A binder for this site on the DUF1413 domain-containing protein from Staphylococcus had to meet a chemically mixed surface. Lysines, arginines and carboxylates lay beside aliphatic side chains on neighbouring helices and strands, so covering the nonpolar patches risked burying charged groups without partners. Nothing here was measured: all structures and binding effects were predicted by computation.

The target sequence was: MIKLNQVIKEALKKKTGDRFEIKELFNSDDWEKETPQHRKDLGKEFVDYVENSKDFNLIYRKSDNHKVYERL

The starting binder, a 123-residue nanobody, was: QVQLQESGGGLVQAGGSLRLTCALSERPFGLGILGWFRQPPGKEREFVASLNLRKDRTHYTDSVKGRFTISRDNAENTLYLQMNSLKTEDTAVYYCAAENVPRGSGGEEAAYWGQGTQVTVSS

In silico complex, binder last:
Amino acid sequence: MIKLNQVIKEALKKKTGDRFEIKELFNSDDWEKETPQHRKDLGKEFVDYVENSKDFNLIYRKSDNHKVYERL
Amino acid sequence: QVQLQESGGGLVQAGGSLRLTCALSERPFGLGILGWFRQPPGKEREFVASLNLRKDRTHYTDSVKGRFTISRDNAENTLYLQMNSLKTEDTAVYYCAAENVPRGSGGEEAAYWGQGTQVTVSS
Repeated sequence: MIKLNQVIKEALKKKTGDRFEIKELFNSDDWEKETPQHRKDLGKEFVDYVENSKDFNLIYRKSDNHKVYERL
Repeated sequence: QVQLQESGGGLVQAGGSLRLTCALSERPFGLGILGWFRQPPGKEREFVASLNLRKDRTHYTDSVKGRFTISRDNAENTLYLQMNSLKTEDTAVYYCAAENVPRGSGGEEAAYWGQGTQVTVSS
């Protein structure tokens, strides 16, 4: 099960100016093994982390409701 | 419920300029992002520009960088998109959007959309 700390760790590997979605941080097979509810929970947890962080910025939400972030 | 209304669209020649305005009827709780999206004819709606209100940070899709500027009136619930050096590929219905990004566990995330304003760039 993917946890918030793993999301943060992988996101921090992005270079300044990189844009990313959470699912892009993981192998697609590993991401797709997570339940839809767990993926939603991770999304809420990560955006809350981003709101209180100097490392990332939320850019926008796509039409499928997934969020696009920027590495600062 | 917040309502968004775009204005300022129209017909303009390539190389011209337009300024889009988006009026928000109120500021929803947890408002975090204001943005512009566009839907070209026969295509899906795509991201154009955003302003993260908490980080005071703007972003643009690559095709509009240096030509478009997103801004807002600090005293009003009004968002702008200044569009310069317009190209025929900028032809689209332009939508403004407001996204709540509630802090903590309390609020539900939501997006609010305008009805759209047509921008047509002729060669």

Residues were numbered sequentially along each chain, not by an antibody scheme. Substitutions were always in the binder, and each mutant was built on and compared with the working design, the best up to that point.

## Positions 52, 57 and 59

Three CDR2 substitutions came together: Asn52 to Gln, Arg57 to Gln and His59 to Leu. All three original residues touched target Asn57. Asn52 also hydrogen-bonded to the target's Leu58 backbone, while Arg57 and His59 made polar contacts with target Glu70. The mutant underperformed severely in silico and was discarded. It could not be placed reliably on the target, possibly because one polar network had been disturbed at three points.

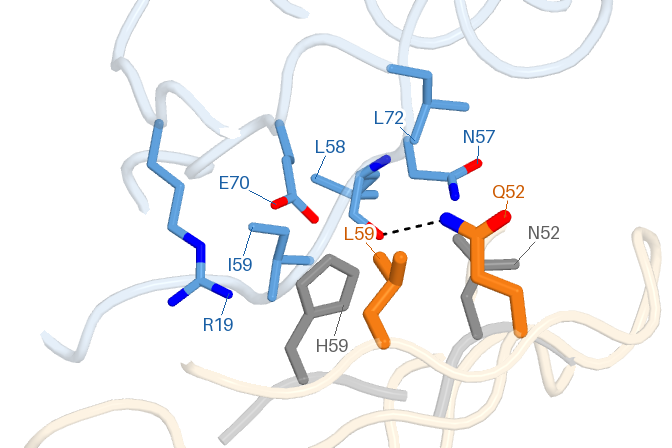
His59 to Leu and Asn52 to Gln near target Asn57, Leu58 and Glu70, with old side chains gray, new ones orange and target residues blue. Each close-up shows one of several predicted models, with close polar atoms joined by dashes; only those that persist from model to model count as bonds in the text.

## Positions 99 and 109

In CDR3, Glu99 to Leu was paired with Glu109 to Asp. The glutamates had formed salt bridges with target Arg61 and Lys67, respectively. This mutant was a better predicted binder and became the working design. Leu99 lay against Arg61, and Asp109 bridged both basic target residues. The shorter carboxylate may have taken over the charge pairing while leucine covered the arginine's hydrocarbon stem.

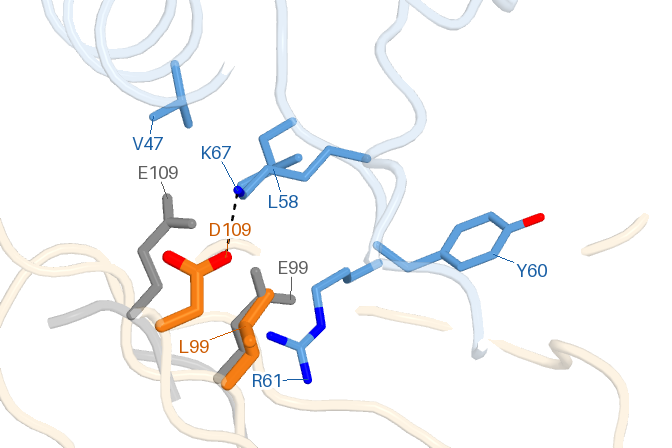
Glu109 to Asp and Glu99 to Leu beside target Arg61 and Lys67.

## Positions 31 and 111

Leu31 to Gly removed a CDR1 side chain resting on target Glu51, and Ala111 to Asp changed a CDR3 residue that only grazed target Arg61. The pair was predicted to weaken binding and was dropped. No dependable pose emerged, leaving the cause uncertain.

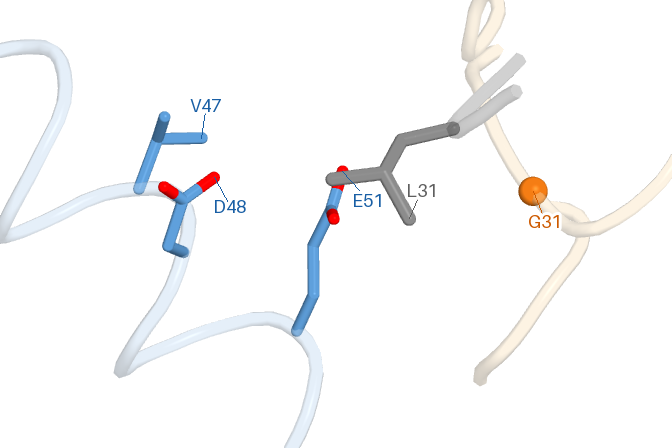
Leu31 to Gly near target Val47, Asp48 and Glu51.

## Positions 59 and 109

His59 to Arg accompanied Asp109 to Gly. The histidine had hydrogen-bonded to target Asn57 and Glu70, and the aspartate had paired with target Arg61 and Lys67. The result was a far poorer predicted binder and was not kept. Its placement was unresolved, although deleting a carboxylate that served two positive charges was a plausible cost.

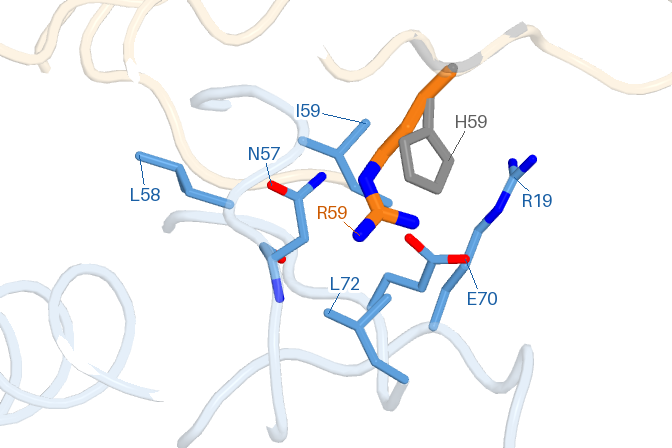
His59 to Arg, overlaid on the working design's pose, near target Arg19, Ile59 and Glu70.

## Position 111

Ala111 to Tyr enlarged the side chain at the margin of target Arg61. This mutant greatly outperformed the working design in silico and replaced it. Tyr111 packed against that arginine and hydrogen-bonded to its backbone, as binder Asp109 now also did. Anchoring both side chain and main chain apparently outweighed contacts lost in CDR2, including those between His59 and target Glu70.

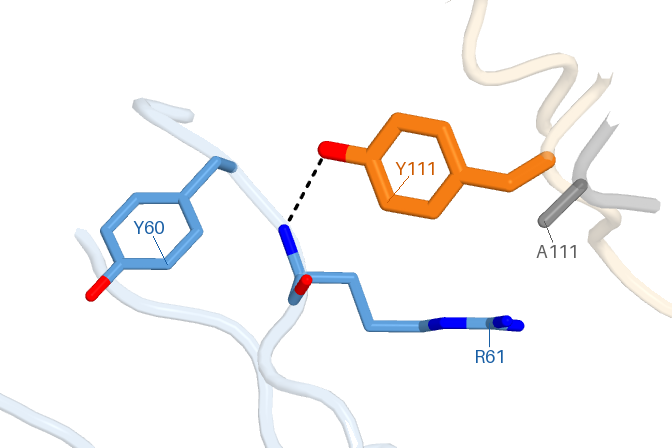
Ala111 to Tyr beside target Tyr60 and Arg61.

## Position 108

Glu108 to Asp shortened a CDR3 side chain that paired with target Lys40. Predicted binding was essentially unchanged, and the working design stood. Asp108 reached both Lys40 and Lys44 of the target, but an extra salt bridge may be worth little where water competes for the charges.

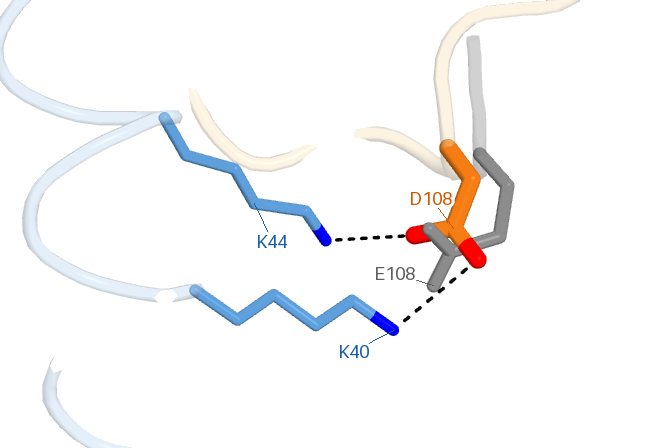
Glu108 to Asp beside target Lys40 and Lys44.

## Positions 29, 33 and 108

Glu108 to Asp returned with Phe29 to Leu and Ile33 to Val in CDR1. Glu108 paired with target Lys40, Ile33 touched target Leu58, and Phe29 had no persistent partner. The combination was predicted to strengthen binding, and all three were carried forward. Val33 kept its contact, Asp108 paired with target Lys44, and binder Asn52 and Arg54 gained hydrogen bonds to the target backbone. Since Asp108 alone had been neutral, the CDR1 substitutions probably contributed, perhaps by letting CDR2 settle.

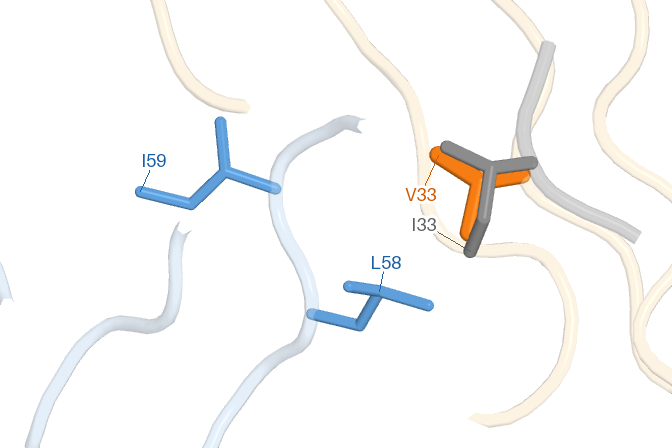
Ile33 to Val near target Leu58 and Ile59.

## Position 101

Val101 to Trp placed a large ring where a small CDR3 side chain had met target Val47. The mutant underperformed in silico and was set aside. Trp101 touched target Val47 and Glu51, but the hydrogen bond from binder Gly104's backbone to target Asp48 disappeared, as did Asp109's packing against target Lys67. The indole may have displaced the loop.

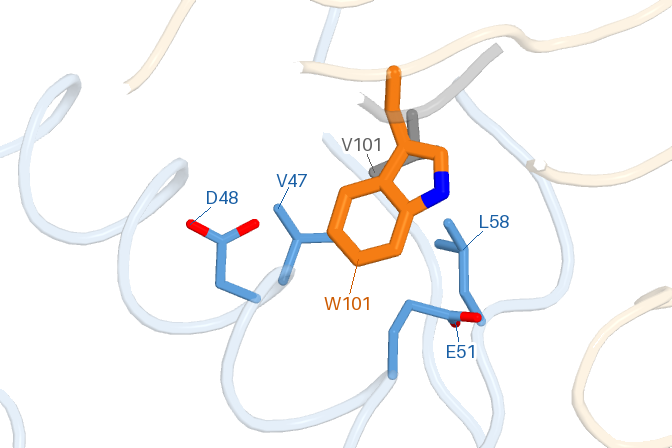
Val101 to Trp among target Val47, Asp48, Glu51 and Leu58.

## Positions 55 and 101

Lys55 to Ile was combined with Val101 to Leu. The lysine had hydrogen-bonded to the backbone of target Val50, Ser53 and Phe56, while the valine touched target Val47. The mutant performed about equally in silico and was not adopted. Ile55 rested on target Asn57, and binder Arg54 took over all three backbone partners, suggesting that either cation could serve them. Leu101 packed more widely, but Gly104 again lost its hydrogen bond.

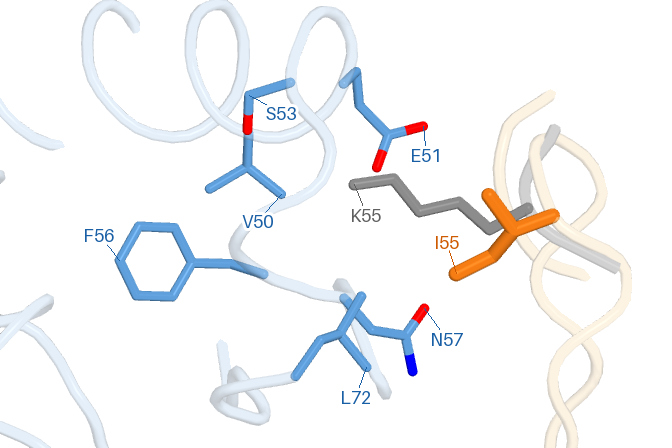
Lys55 to Ile near target Val50, Ser53, Phe56 and Asn57.

## Position 111

Tyr111 to Phe removed just the hydroxyl from the residue that packed against target Arg61 and bonded to its backbone. Binding was predicted to weaken sharply, so tyrosine stayed. Phe111 still packed there, but both its hydrogen bond and the one from Asp109's backbone were gone. The ring alone was evidently insufficient, and the hydroxyl probably helped hold this stretch of CDR3 in place.

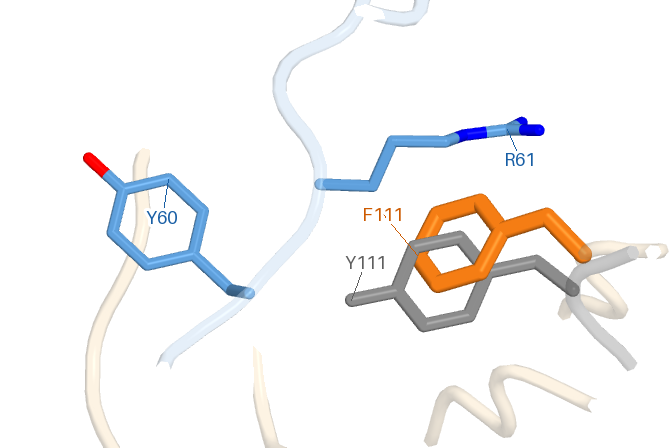
Tyr111 to Phe beside target Tyr60 and Arg61.

## Positions 103 and 109

Arg103 to His altered a CDR3 residue that merely brushed target Asp48, while Asp109 to Trp replaced the partner of target Arg61 and Lys67. This much poorer predicted binder was abandoned. His103 found no lasting contact, and Trp109 lay against target Val47, Leu58 and Lys67. Nonpolar contact seemingly could not repay the lost salt bridges and backbone hydrogen bonds.

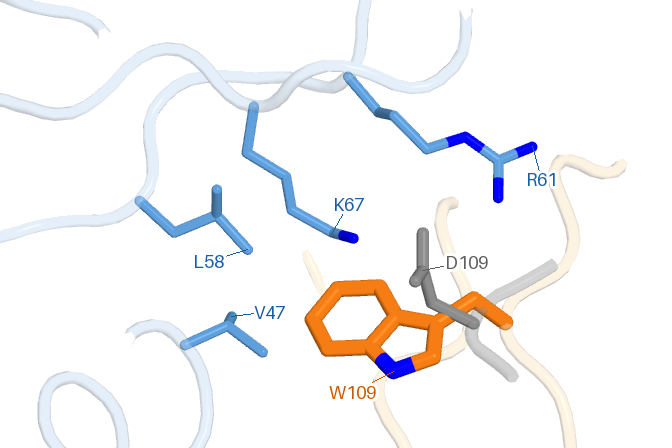
Asp109 to Trp among target Val47, Leu58, Arg61 and Lys67.

## Positions 50 and 108

Ser50 to Asp was tested with Asp108 to Ser. Ser50, in CDR2, had hydrogen-bonded to the backbone of target Ile59, and Asp108 had paired with target Lys44. The mutant underperformed by a wide margin in silico and was not retained. Without a credible pose, either a buried charge at position 50 or the missing one at 108 could have been responsible.

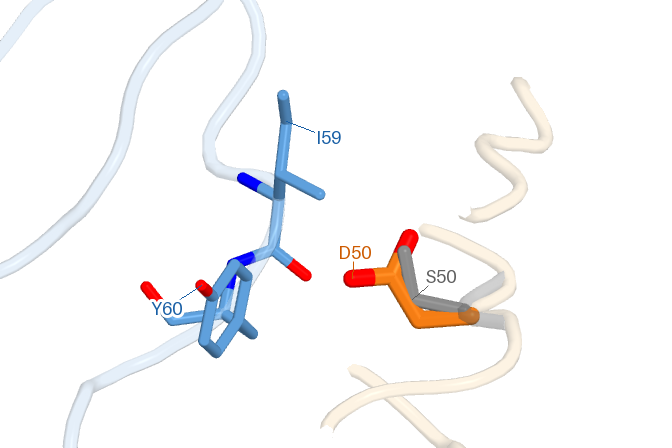
Ser50 to Asp, overlaid on the working design's pose, near target Ile59 and Tyr60.

## Positions 50 and 52

Ser50 to Ala came with Asn52 to Thr. The original residues had hydrogen-bonded to the backbone of target Ile59 and Leu58, respectively, and binder Asn52 also bonded to target Glu51 and Asn57. A poorer predicted binder resulted, leaving the working design in place. Ala50 merely packed against target Ile59, and Thr52 retained only target Asn57 as a partner. Losing both bonds to the strand's backbone was the likely penalty.

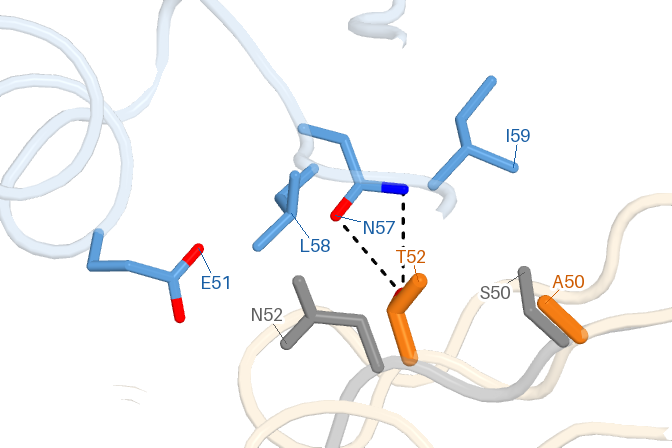
Asn52 to Thr and Ser50 to Ala along target Asn57, Leu58 and Ile59.

## Positions 59 and 100

His59 to Phe was joined by Asn100 to Leu in CDR3. By this stage the histidine only packed against target Arg19 and Ile59, and the asparagine had no regular partner. The mutant outperformed the working design in silico and succeeded it. Phe59 kept both contacts and added target Glu70, so a less polar ring may have suited a position no longer making hydrogen bonds. Leu100 stayed clear of the target, though an indirect contribution remained possible.

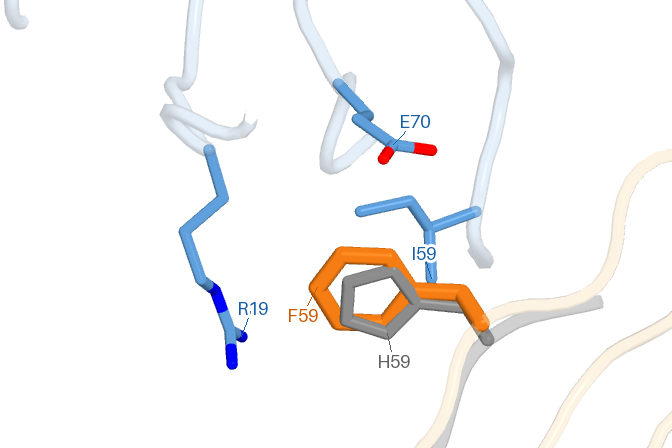
His59 to Phe among target Arg19, Ile59 and Glu70.

## Positions 50 and 108

Ser50 to Val and Asp108 to Met replaced the hydrogen-bond partner of the target's Ile59 backbone and the carboxylate then bridging target Lys40 and Lys44. Together they were predicted to weaken binding substantially and were rejected. Val50 touched target Ile59, which binder Phe47 no longer reached, and Met108 lay against target Lys40. Packing probably compensated poorly for the polar contacts, despite new bonds from the CDR3 backbone to target Lys44.

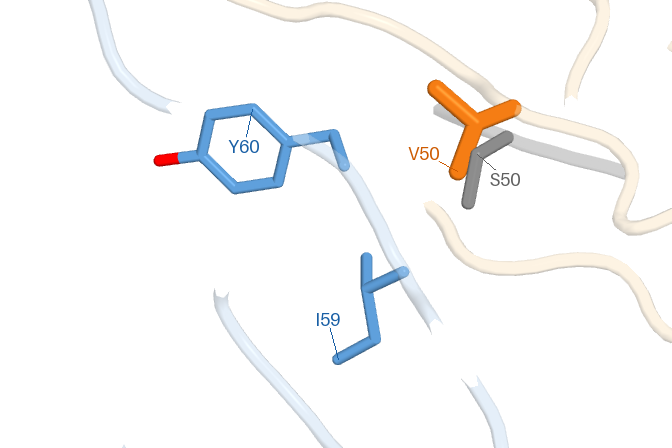
Ser50 to Val beside target Ile59 and Tyr60.

## Positions 99 and 101

Leu99 to Asp and Val101 to Asn made polar two residues that had packed against target Arg61 and Val47, respectively. The mutant was a far poorer predicted binder and was discarded. Both new residues engaged Arg61, but the pose shifted, breaking polar contacts with target Lys40, Asp48 and Glu51. The aliphatic pair may have helped keep CDR3 in register.

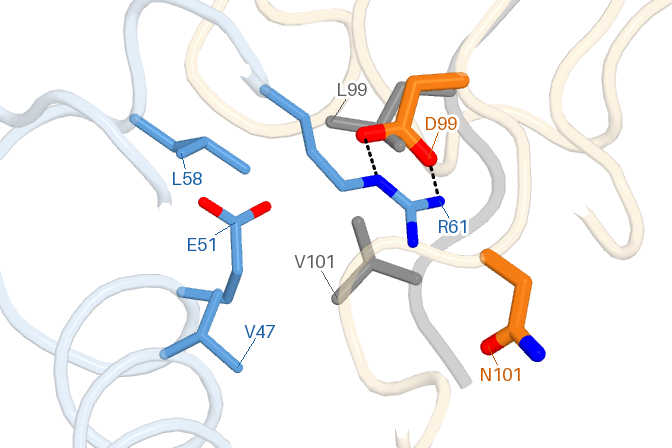
Val101 to Asn and Leu99 to Asp near target Val47 and Arg61.

## What the predictions favored

The best design overall was the mutant that introduced Phe59 and Leu100. It also carried Leu29, Val33, Leu99, Asp108, Asp109 and Tyr111, had a confidently modelled interface, and far outperformed the starting nanobody in silico.

Its sequence was: QVQLQESGGGLVQAGGSLRLTCALSERPLGLGVLGWFRQPPGKEREFVASLNLRKDRTFYTDSVKGRFTISRDNAENTLYLQMNSLKTEDTAVYYCAALLVPRGSGGDDAYYWGQGTQVTVSS

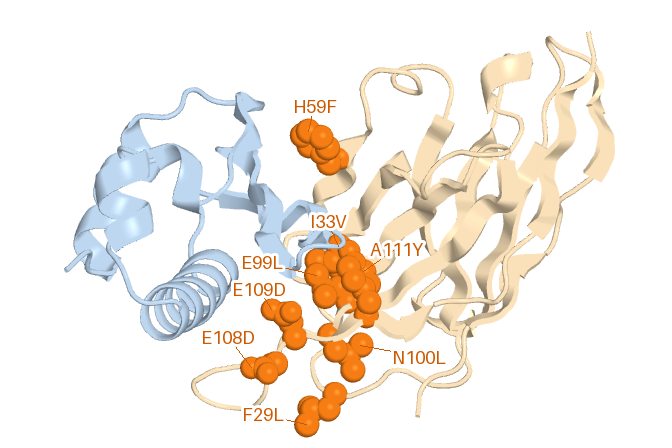
The final complex, with the target pale blue, the binder pale orange and side chains differing from the start as orange spheres.

The predictions favored surrounding target Arg61 with complementary groups: tyrosine at binder position 111 to bond to its backbone, leucine at 99 against its side chain, and aspartate at 109 to share its charge with target Lys67. Only the tyrosine's value was isolated by single substitutions. Target Lys40 and Lys44 appeared to suit either carboxylate at 108, and target Val47 a modest aliphatic residue at 101.

Along the target strand from Asn57 to Tyr60, the favored binder offered hydrogen bonds from Ser50 and Asn52, with nonpolar cover from Val33, Phe59 and framework Phe37 and Phe47. Its Arg54 and Arg57 paired with target Glu51 and Glu70, while Lys55 bonded to the nearby target backbone.

The models argued against removing the Tyr111 hydroxyl or placing tryptophan at 101. On the less direct evidence of combined substitutions, they also disfavored replacing Ser50 or Asn52, neutralizing 108 or 109, and making 99 and 101 polar together.